# Shaping a minibinder against a lipocalin-like protein

The target is a lipocalin-like domain-containing protein from Flavobacteriaceae. Its site combines the N-terminal segment, a set of strands with adjoining loops, and two phenylalanines in a helix.

Target sequence: MKKLFWSLVVLITFVSCSSDNDDSSSISNQTLTGTVEGQAFTFMGGQAFFRSSTSTEEITIYLTNEDLGCETDFFDYELTISATVPNMVGVYTDINIVTQNGNNTPFNSLGETVEITSVSATEISGKMKLNKEGSEMFAESIFEGSFTVSICE

Starting minibinder, 77 residues: MEELIKKIDEALAEGEITEEELQEIIEESKKYAENNPKLANLVSLLEEAYEEADKEETPAILGNIAYLLEAILRSLQ

Predicted complex (target, then binder):
Amino acid sequence: MKKLFWSLVVLITFVSCSSDNDDSSSISNQTLTGTVEGQAFTFMGGQAFFRSSTSTEEITIYLTNEDLGCETDFFDYELTISATVPNMVGVYTDINIVTQNGNNTPFNSLGETVEITSVSATEISGKMKLNKEGSEMFAESIFEGSFTVSICE
Amino acid sequence: MEELIKKIDEALAEGEITEEELQEIIEESKKYAENNPKLANLVSLLEEAYEEADKEETPAILGNIAYLLEAILRSLQ
Repeated sequence: MKKLFWSLVVLITFVSCSSDNDDSSSISNQTLTGTVEGQAFTFMGGQAFFRSSTSTEEITIYLTNEDLGCETDFFDYELTISATVPNMVGVYTDINIVTQNGNNTPFNSLGETVEITSVSATEISGKMKLNKEGSEMFAESIFEGSFTVSICE
Repeated sequence: MEELIKKIDEALAEGEITEEELQEIIEESKKYAENNPKLANLVSLLEEAYEEADKEETPAILGNIAYLLEAILRSLQ
């Protein structure tokens, strides 16, 4: 009987602390723009959800190039960038950034950097960067910049 | 339906799932996908990711499973 794990629990790694993390990332402050899955992308909207109804330690952020928010399910977005991060300000360097073009298979880019610059009860802001050149198997995703989305639920 | 939602929500909260639980979620979700093409597509992608994880468990495939479970959960609500 095999268990599948996908969460980096906070366990030991609580630690060390990001808490002293006044360091900002080198990610651009300009609005997130670039290419997602071979298509032009400029951040226009999105949403965030806590990972489950019973835990607020992690939050998943979904970005799109459409002016949409909590009223539209993220799997209906034309282009999606997502990442799950701790629900607090910090620079996180071992993040899986997921991209999806419509109904196609989502693609994972592991070991990436996401900065969270502010968190409130209703919004989360940050910056992301990805530089994934395309191949025969997948289109390129190269983007960088800032976002702010509403926390839904 | 509420039991299915609870199973998915608990797996997302825990950050882990057994293969048996994932298989149960896939089979139960198929029942609701008959009249919901978006859910049907999400379940198909999840089933593919499960088959890949059974062959070779990688962080990328586990990431797909988590993403698709979140998408299915939202589709059911």

All structures and binding outcomes here come from computation rather than measurement. Each mutant carries a change in the binder and is compared with the reference, the best design so far. Target residues are always marked as such.

## 1. p.Glu20Arg

How does p.Glu20Arg fare against the target compared with the reference?

Result: It is predicted to fare about equally and is not kept. In helix 2, both glutamate and arginine rest against target Met1, suggesting that charge matters little here.

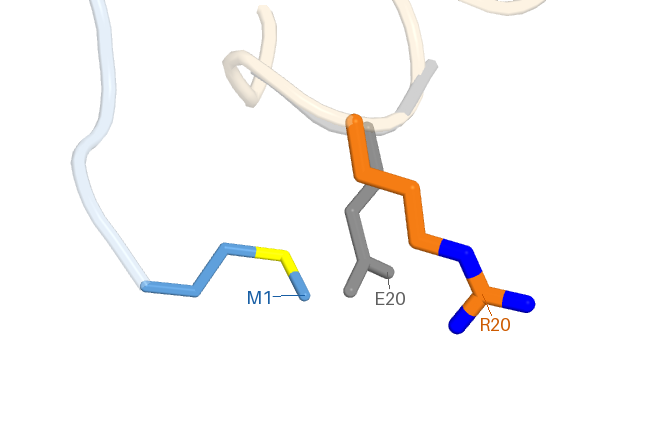
Close-up of p.Glu20Arg, with the old side chain gray, the new one orange and target Met1 blue. Throughout, dashed lines are the polar contacts of just the one model drawn; the discussion ignores those that don't recur across predictions.

## 2. p.Leu12Met

What is the likely effect of p.Leu12Met?

Result: No real change in binding is predicted, so leucine stays. Methionine in helix 1 keeps leucine's contact with target Arg51, adds a backbone hydrogen bond to it and reaches target Trp6. However, Glu70 loses its links to target Arg51 and Thr60, which may cancel these gains.

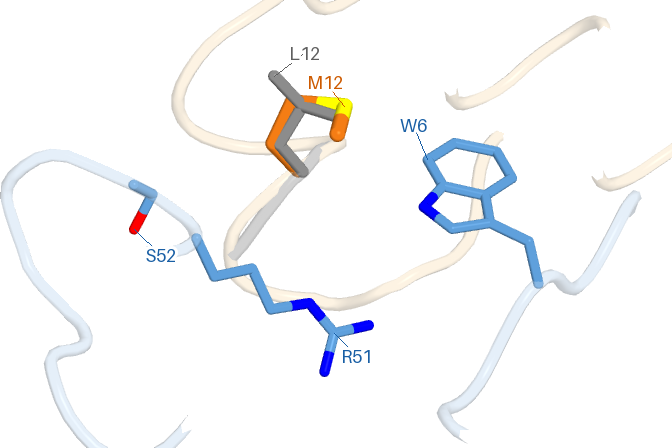
p.Leu12Met with target Trp6, Arg51 and Ser52.

## 3. p.Tyr67Phe

Does p.Tyr67Phe improve recognition of the target?

Result: No, predicted recognition worsens, and tyrosine stays. The ring in helix 4 still lies against target Phe74, Val98, Gln100 and Pro106, but without the hydroxyl it loses its hydrogen bond to target Gln100. That bond probably supplies something packing alone cannot.

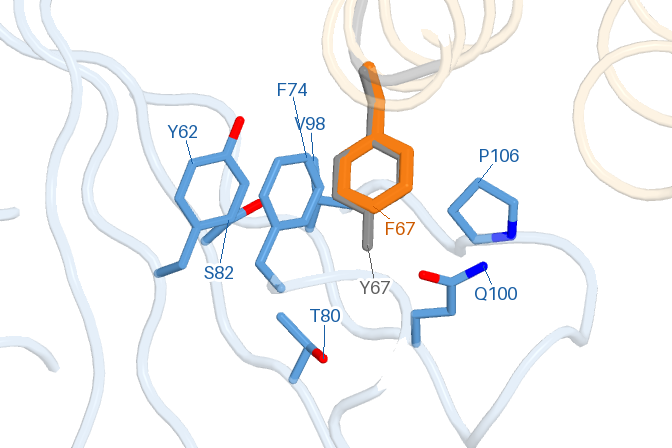
p.Tyr67Phe with target Phe74, Val98, Gln100 and Pro106.

## 4. p.Glu70Ala

How does p.Glu70Ala compare with the reference?

Result: It fares worse in the prediction and is dropped. Glu70 in helix 4 forms a salt bridge with target Arg51 and hydrogen bonds with target Thr60 and Tyr62. Alanine only grazes target Tyr62 and Phe74, so the missing polar network is the likely cost.

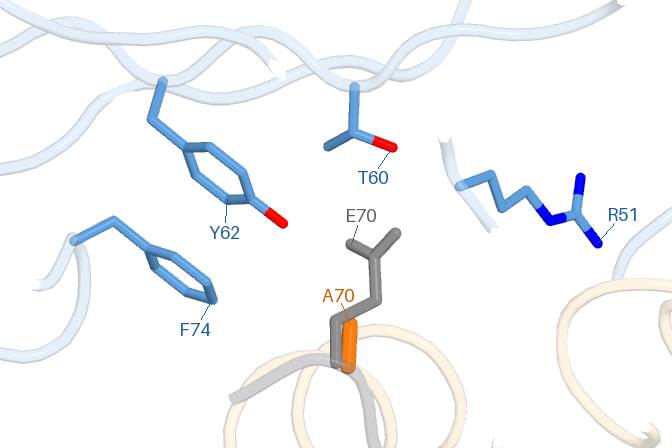
p.Glu70Ala with target Arg51, Thr60, Tyr62 and Phe74.

## 5. p.Lys38Tyr

What is p.Lys38Tyr likely to do?

Result: A large loss in binding is predicted, so lysine stays. Lys38 in helix 3 lies against target Phe75 and forms a salt bridge with target Asp76. The mutant cannot be placed reliably on the target. A rigid, neutral ring may be a poor substitute for a flexible, positive chain.

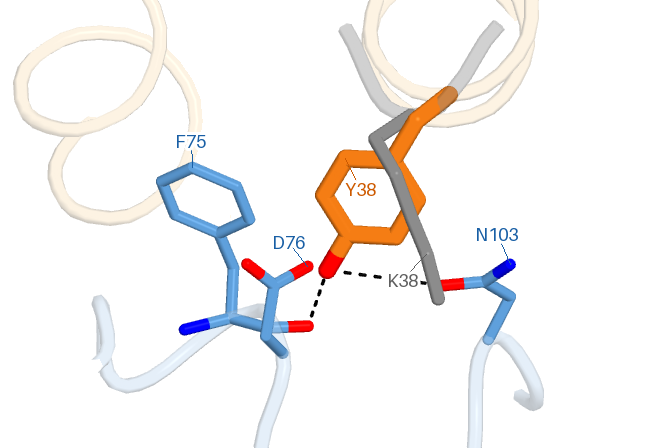
p.Lys38Tyr with target Phe75, Asp76 and Asn103.

## 6. p.Lys38His

Does p.Lys38His confer better recognition?

Result: No, predicted recognition worsens greatly, and lysine again stays. No dependable arrangement of the complex emerges. Histidine is shorter than lysine and mostly uncharged, so both replacements suggest a need for reach and positive charge near this acidic part of the target.

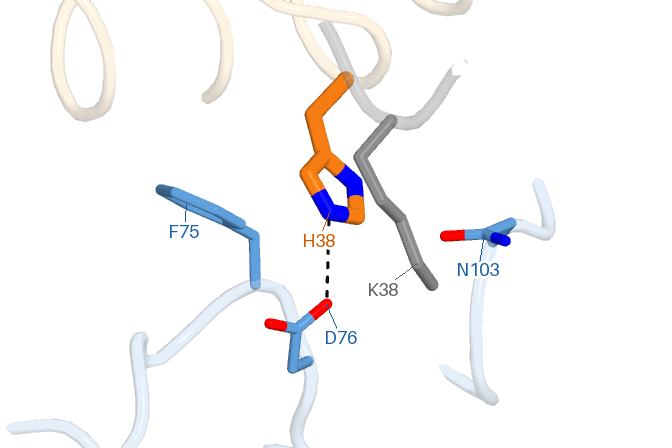
p.Lys38His with target Phe75, Asp76 and Asn103.

## 7. p.Thr18Val

How does p.Thr18Val fare beside the reference?

Result: It is predicted to fare about equally and is set aside. Thr18 in the binder's strand touches target Lys3. Valine, similar in shape but nonpolar, also meets target Met1. Elsewhere some contacts form while Glu70 loses target Thr60, with no evident net benefit.

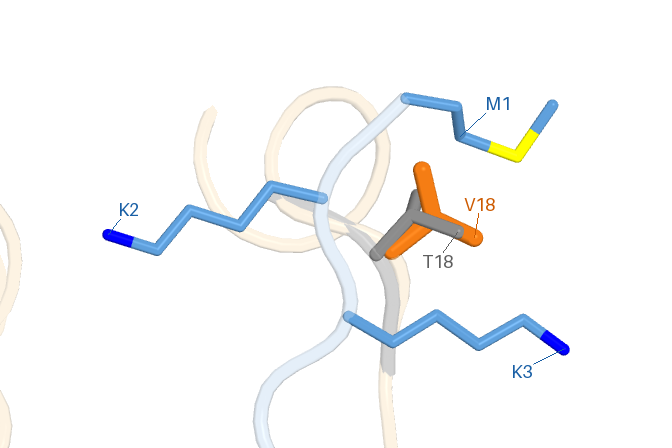
p.Thr18Val with target Met1, Lys2 and Lys3.

## 8. p.Glu70Arg

What is the likely effect of p.Glu70Arg?

Result: A large loss in binding is expected, and glutamate stays. The mutant has no reliable modelled position. It puts a long, positive side chain where glutamate pairs with target Arg51, so repulsion and crowding plausibly add to the loss seen with alanine.

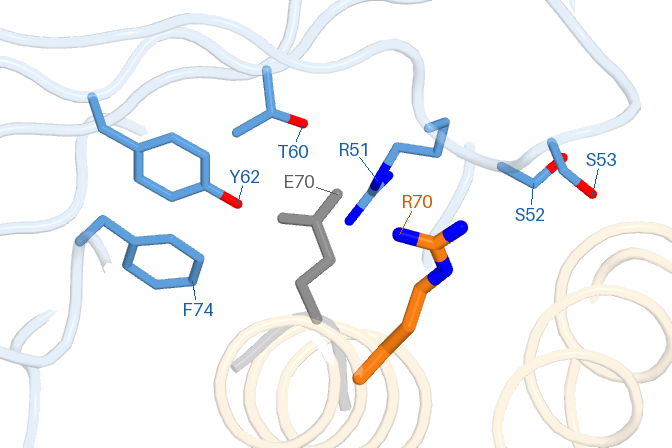
p.Glu70Arg overlaid on the reference pose, with target Arg51, Thr60 and Tyr62.

## 9. p.Ala66Ile

Does p.Ala66Ile improve recognition?

Result: No, predicted recognition is essentially unaffected, so alanine stays. Both side chains meet target Trp6 from helix 4, though the mutant loses the backbone hydrogen bond between Gly15 and target Ser7. Extra nonpolar bulk seems tolerated but unrewarded.

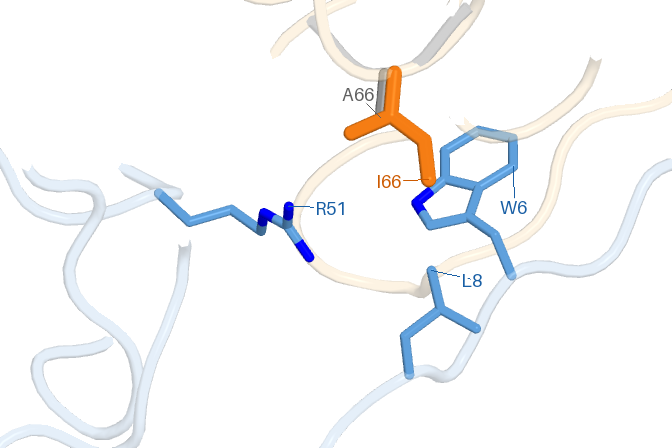
p.Ala66Ile with target Trp6, Leu8 and Arg51.

## 10. p.Thr18Ser

How does p.Thr18Ser compare with the reference?

Result: It fares about equally in the prediction, and threonine stays. The smaller serine touches target Met1 in place of target Lys3. Together with valine, this suggests that neither branching nor a hydroxyl is essential here.

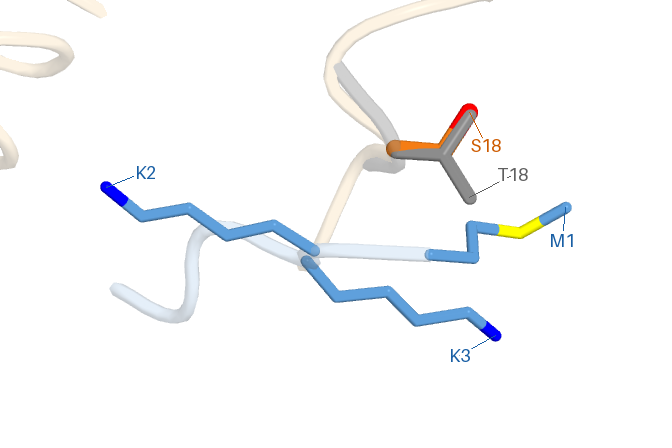
p.Thr18Ser with target Met1, Lys2 and Lys3.

## 11. p.Ser75Gly

What is p.Ser75Gly likely to do?

Result: A gain in binding is predicted, and this mutant becomes the reference. Ser75, near the end of helix 4, rests against target Phe75, whereas glycine hardly reaches it. Leu12 also loses contact with target Arg51. The contacts do not explain the gain.

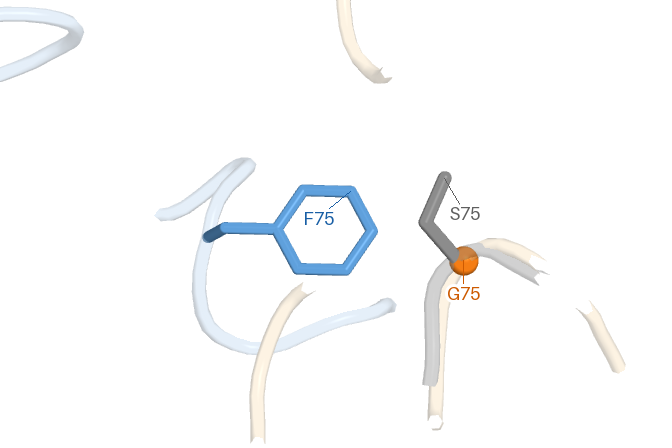
p.Ser75Gly with target Phe75.

## 12. p.Gly63Gln

Does p.Gly63Gln confer better recognition?

Result: No, predicted recognition worsens greatly, and the change is dropped. Gly63 in helix 4 only brushes target Asn96 and Asn108, and the mutant yields no trustworthy complex. In this reference, a long side chain may be hard to accommodate there.

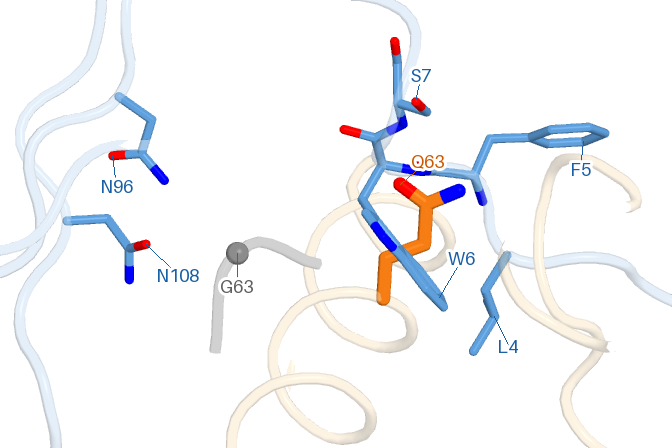
p.Gly63Gln overlaid on the reference pose, with target Trp6, Asn96 and Asn108.

## 13. p.Ala66Lys

How does p.Ala66Lys fare beside the reference?

Result: It is predicted to fare far worse, so alanine stays. Alanine sits against target Trp6, while the lysine mutant cannot be positioned with confidence. Since isoleucine is tolerated, the likely trouble is burying a charge, or lysine's greater length.

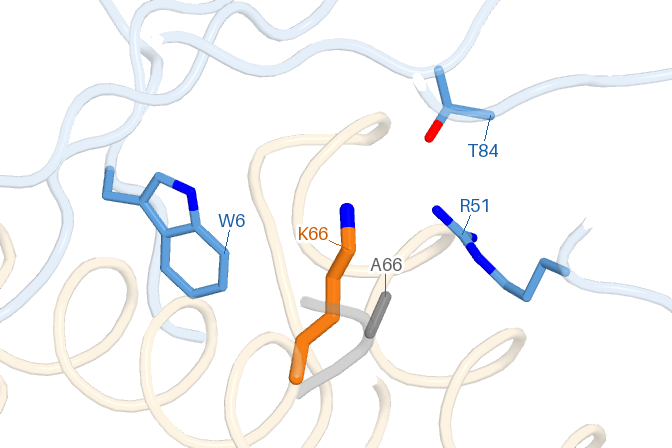
p.Ala66Lys with target Trp6, Arg51 and Thr84.

## 14. p.Glu57Pro

What is the likely effect of p.Glu57Pro?

Result: A gain in binding is expected, and Pro57 joins Gly75 in the reference. In the loop before helix 4, glutamate forms a salt bridge with target Lys2 and leans on target Leu4. Proline merely skims that leucine.

Elsewhere, Asn36 and Leu39 gain contact with target Phe75, Lys38 trades target Asp76 for a hydrogen bond to the backbone of target Gly102, and Pro59 leaves target Leu110. Proline restricts the backbone, so a stiffer loop may seat the binder differently.

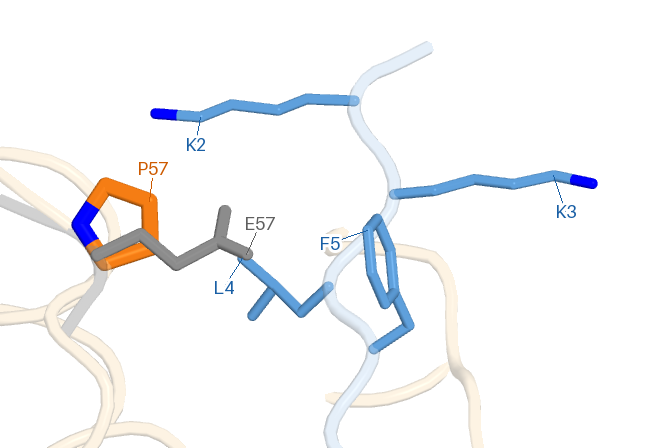
p.Glu57Pro with target Lys2 and Leu4.

## 15. p.Glu16Ser

Does p.Glu16Ser improve recognition?

Result: No, predicted recognition is about the same, and glutamate stays. Serine in the binder's strand gives up the salt bridge to target Lys3 but touches that residue and keeps contact with target Phe5. Glu14 takes over the salt bridge, which may compensate.

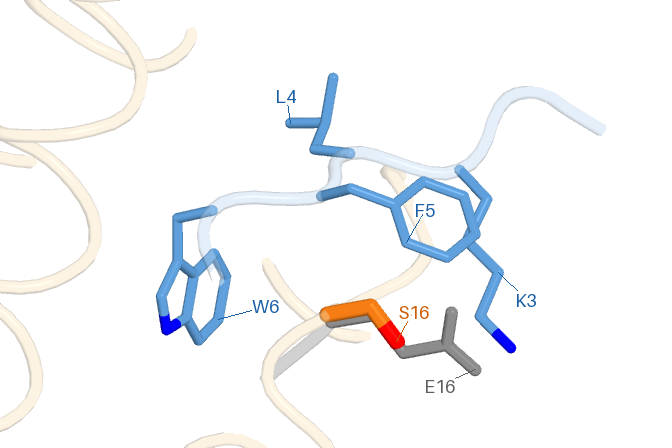
p.Glu16Ser with target Lys3 and Phe5.

## 16. p.Ala71Ser

How does p.Ala71Ser compare with the reference?

Result: It is predicted to fare about equally and is not kept. Either small side chain in helix 4 lies against target Phe74, and the added hydroxyl makes no hydrogen bond to the target.

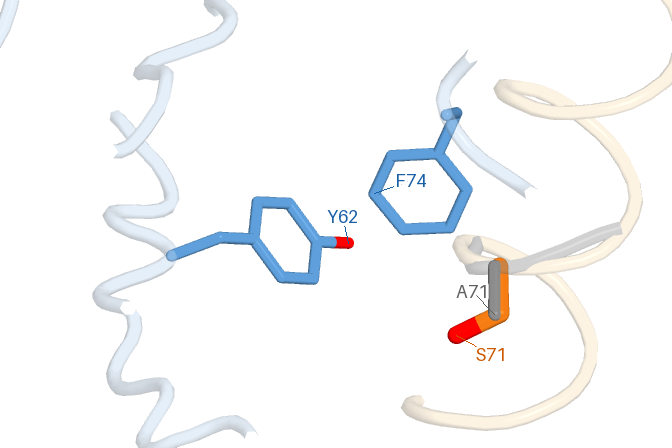
p.Ala71Ser with target Tyr62 and Phe74.

## 17. p.Gly63Gln

What is p.Gly63Gln likely to do in the current reference?

Result: A gain in binding is predicted, and the change is kept. Where glycine makes only glancing contact, glutamine hydrogen bonds to the backbone of target Trp6 and lies against target Asn96 and Leu110. Asn64 gains packing with target Asn108, and Lys38 exchanges target Gly102 for a salt bridge with target Glu78.

Only Pro57 distinguishes this design from mutant 12. The altered loop may let the binder sit so that glutamine fits, which shows why a change must be judged in its context.

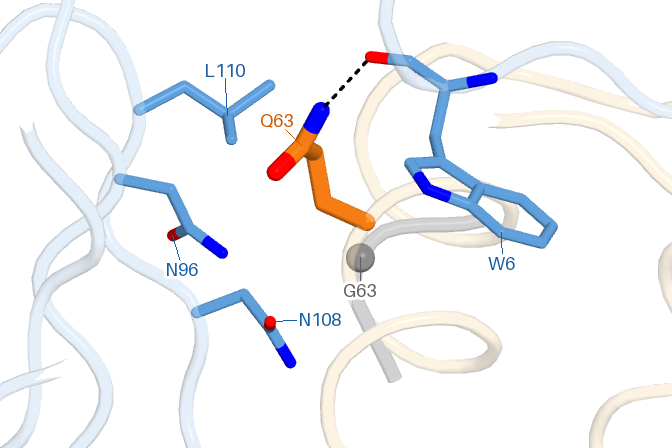
p.Gly63Gln with target Trp6, Asn96, Asn108 and Leu110.

## What this target wants from a binder

The best design is p.Glu57Pro + p.Gly63Gln + p.Ser75Gly, predicted to bind far better than the start, with a confidently modelled interface.

Final sequence: MEELIKKIDEALAEGEITEEELQEIIEESKKYAENNPKLANLVSLLEEAYEEADKEPTPAILQNIAYLLEAILRGLQ

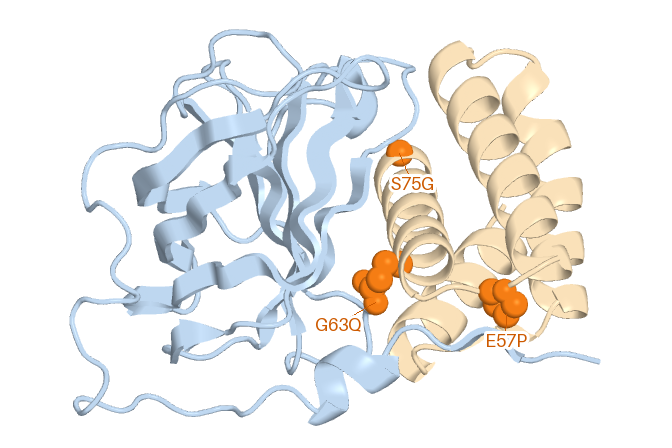
The final complex, with the target pale blue, the binder pale orange and side chains that differ from the start as orange spheres.

The predictions favor an interface centered on helix 4. They prefer tyrosine at position 67, with its hydroxyl bonded to target Gln100, and glutamate at 70, paired with target Arg51. Position 66 suits a nonpolar side chain against target Trp6, position 71 accepts alanine or serine, and glycine is preferred to serine at 75. Proline is favored at 57, and glutamine at 63 helps only in the design that has it.

In helix 3, the predictions favor Lys38 beside target Phe75 and its acidic neighbors. Gly15, Ile17 and Glu19 hold the target's N-terminal segment through backbone hydrogen bonds, which may explain why the changes at binder positions 16, 18 and 20 matter little.

The changes they argue against are tyrosine or histidine at binder position 38, lysine at 66, loss of the hydroxyl at 67, and removal or reversal of the negative charge at 70.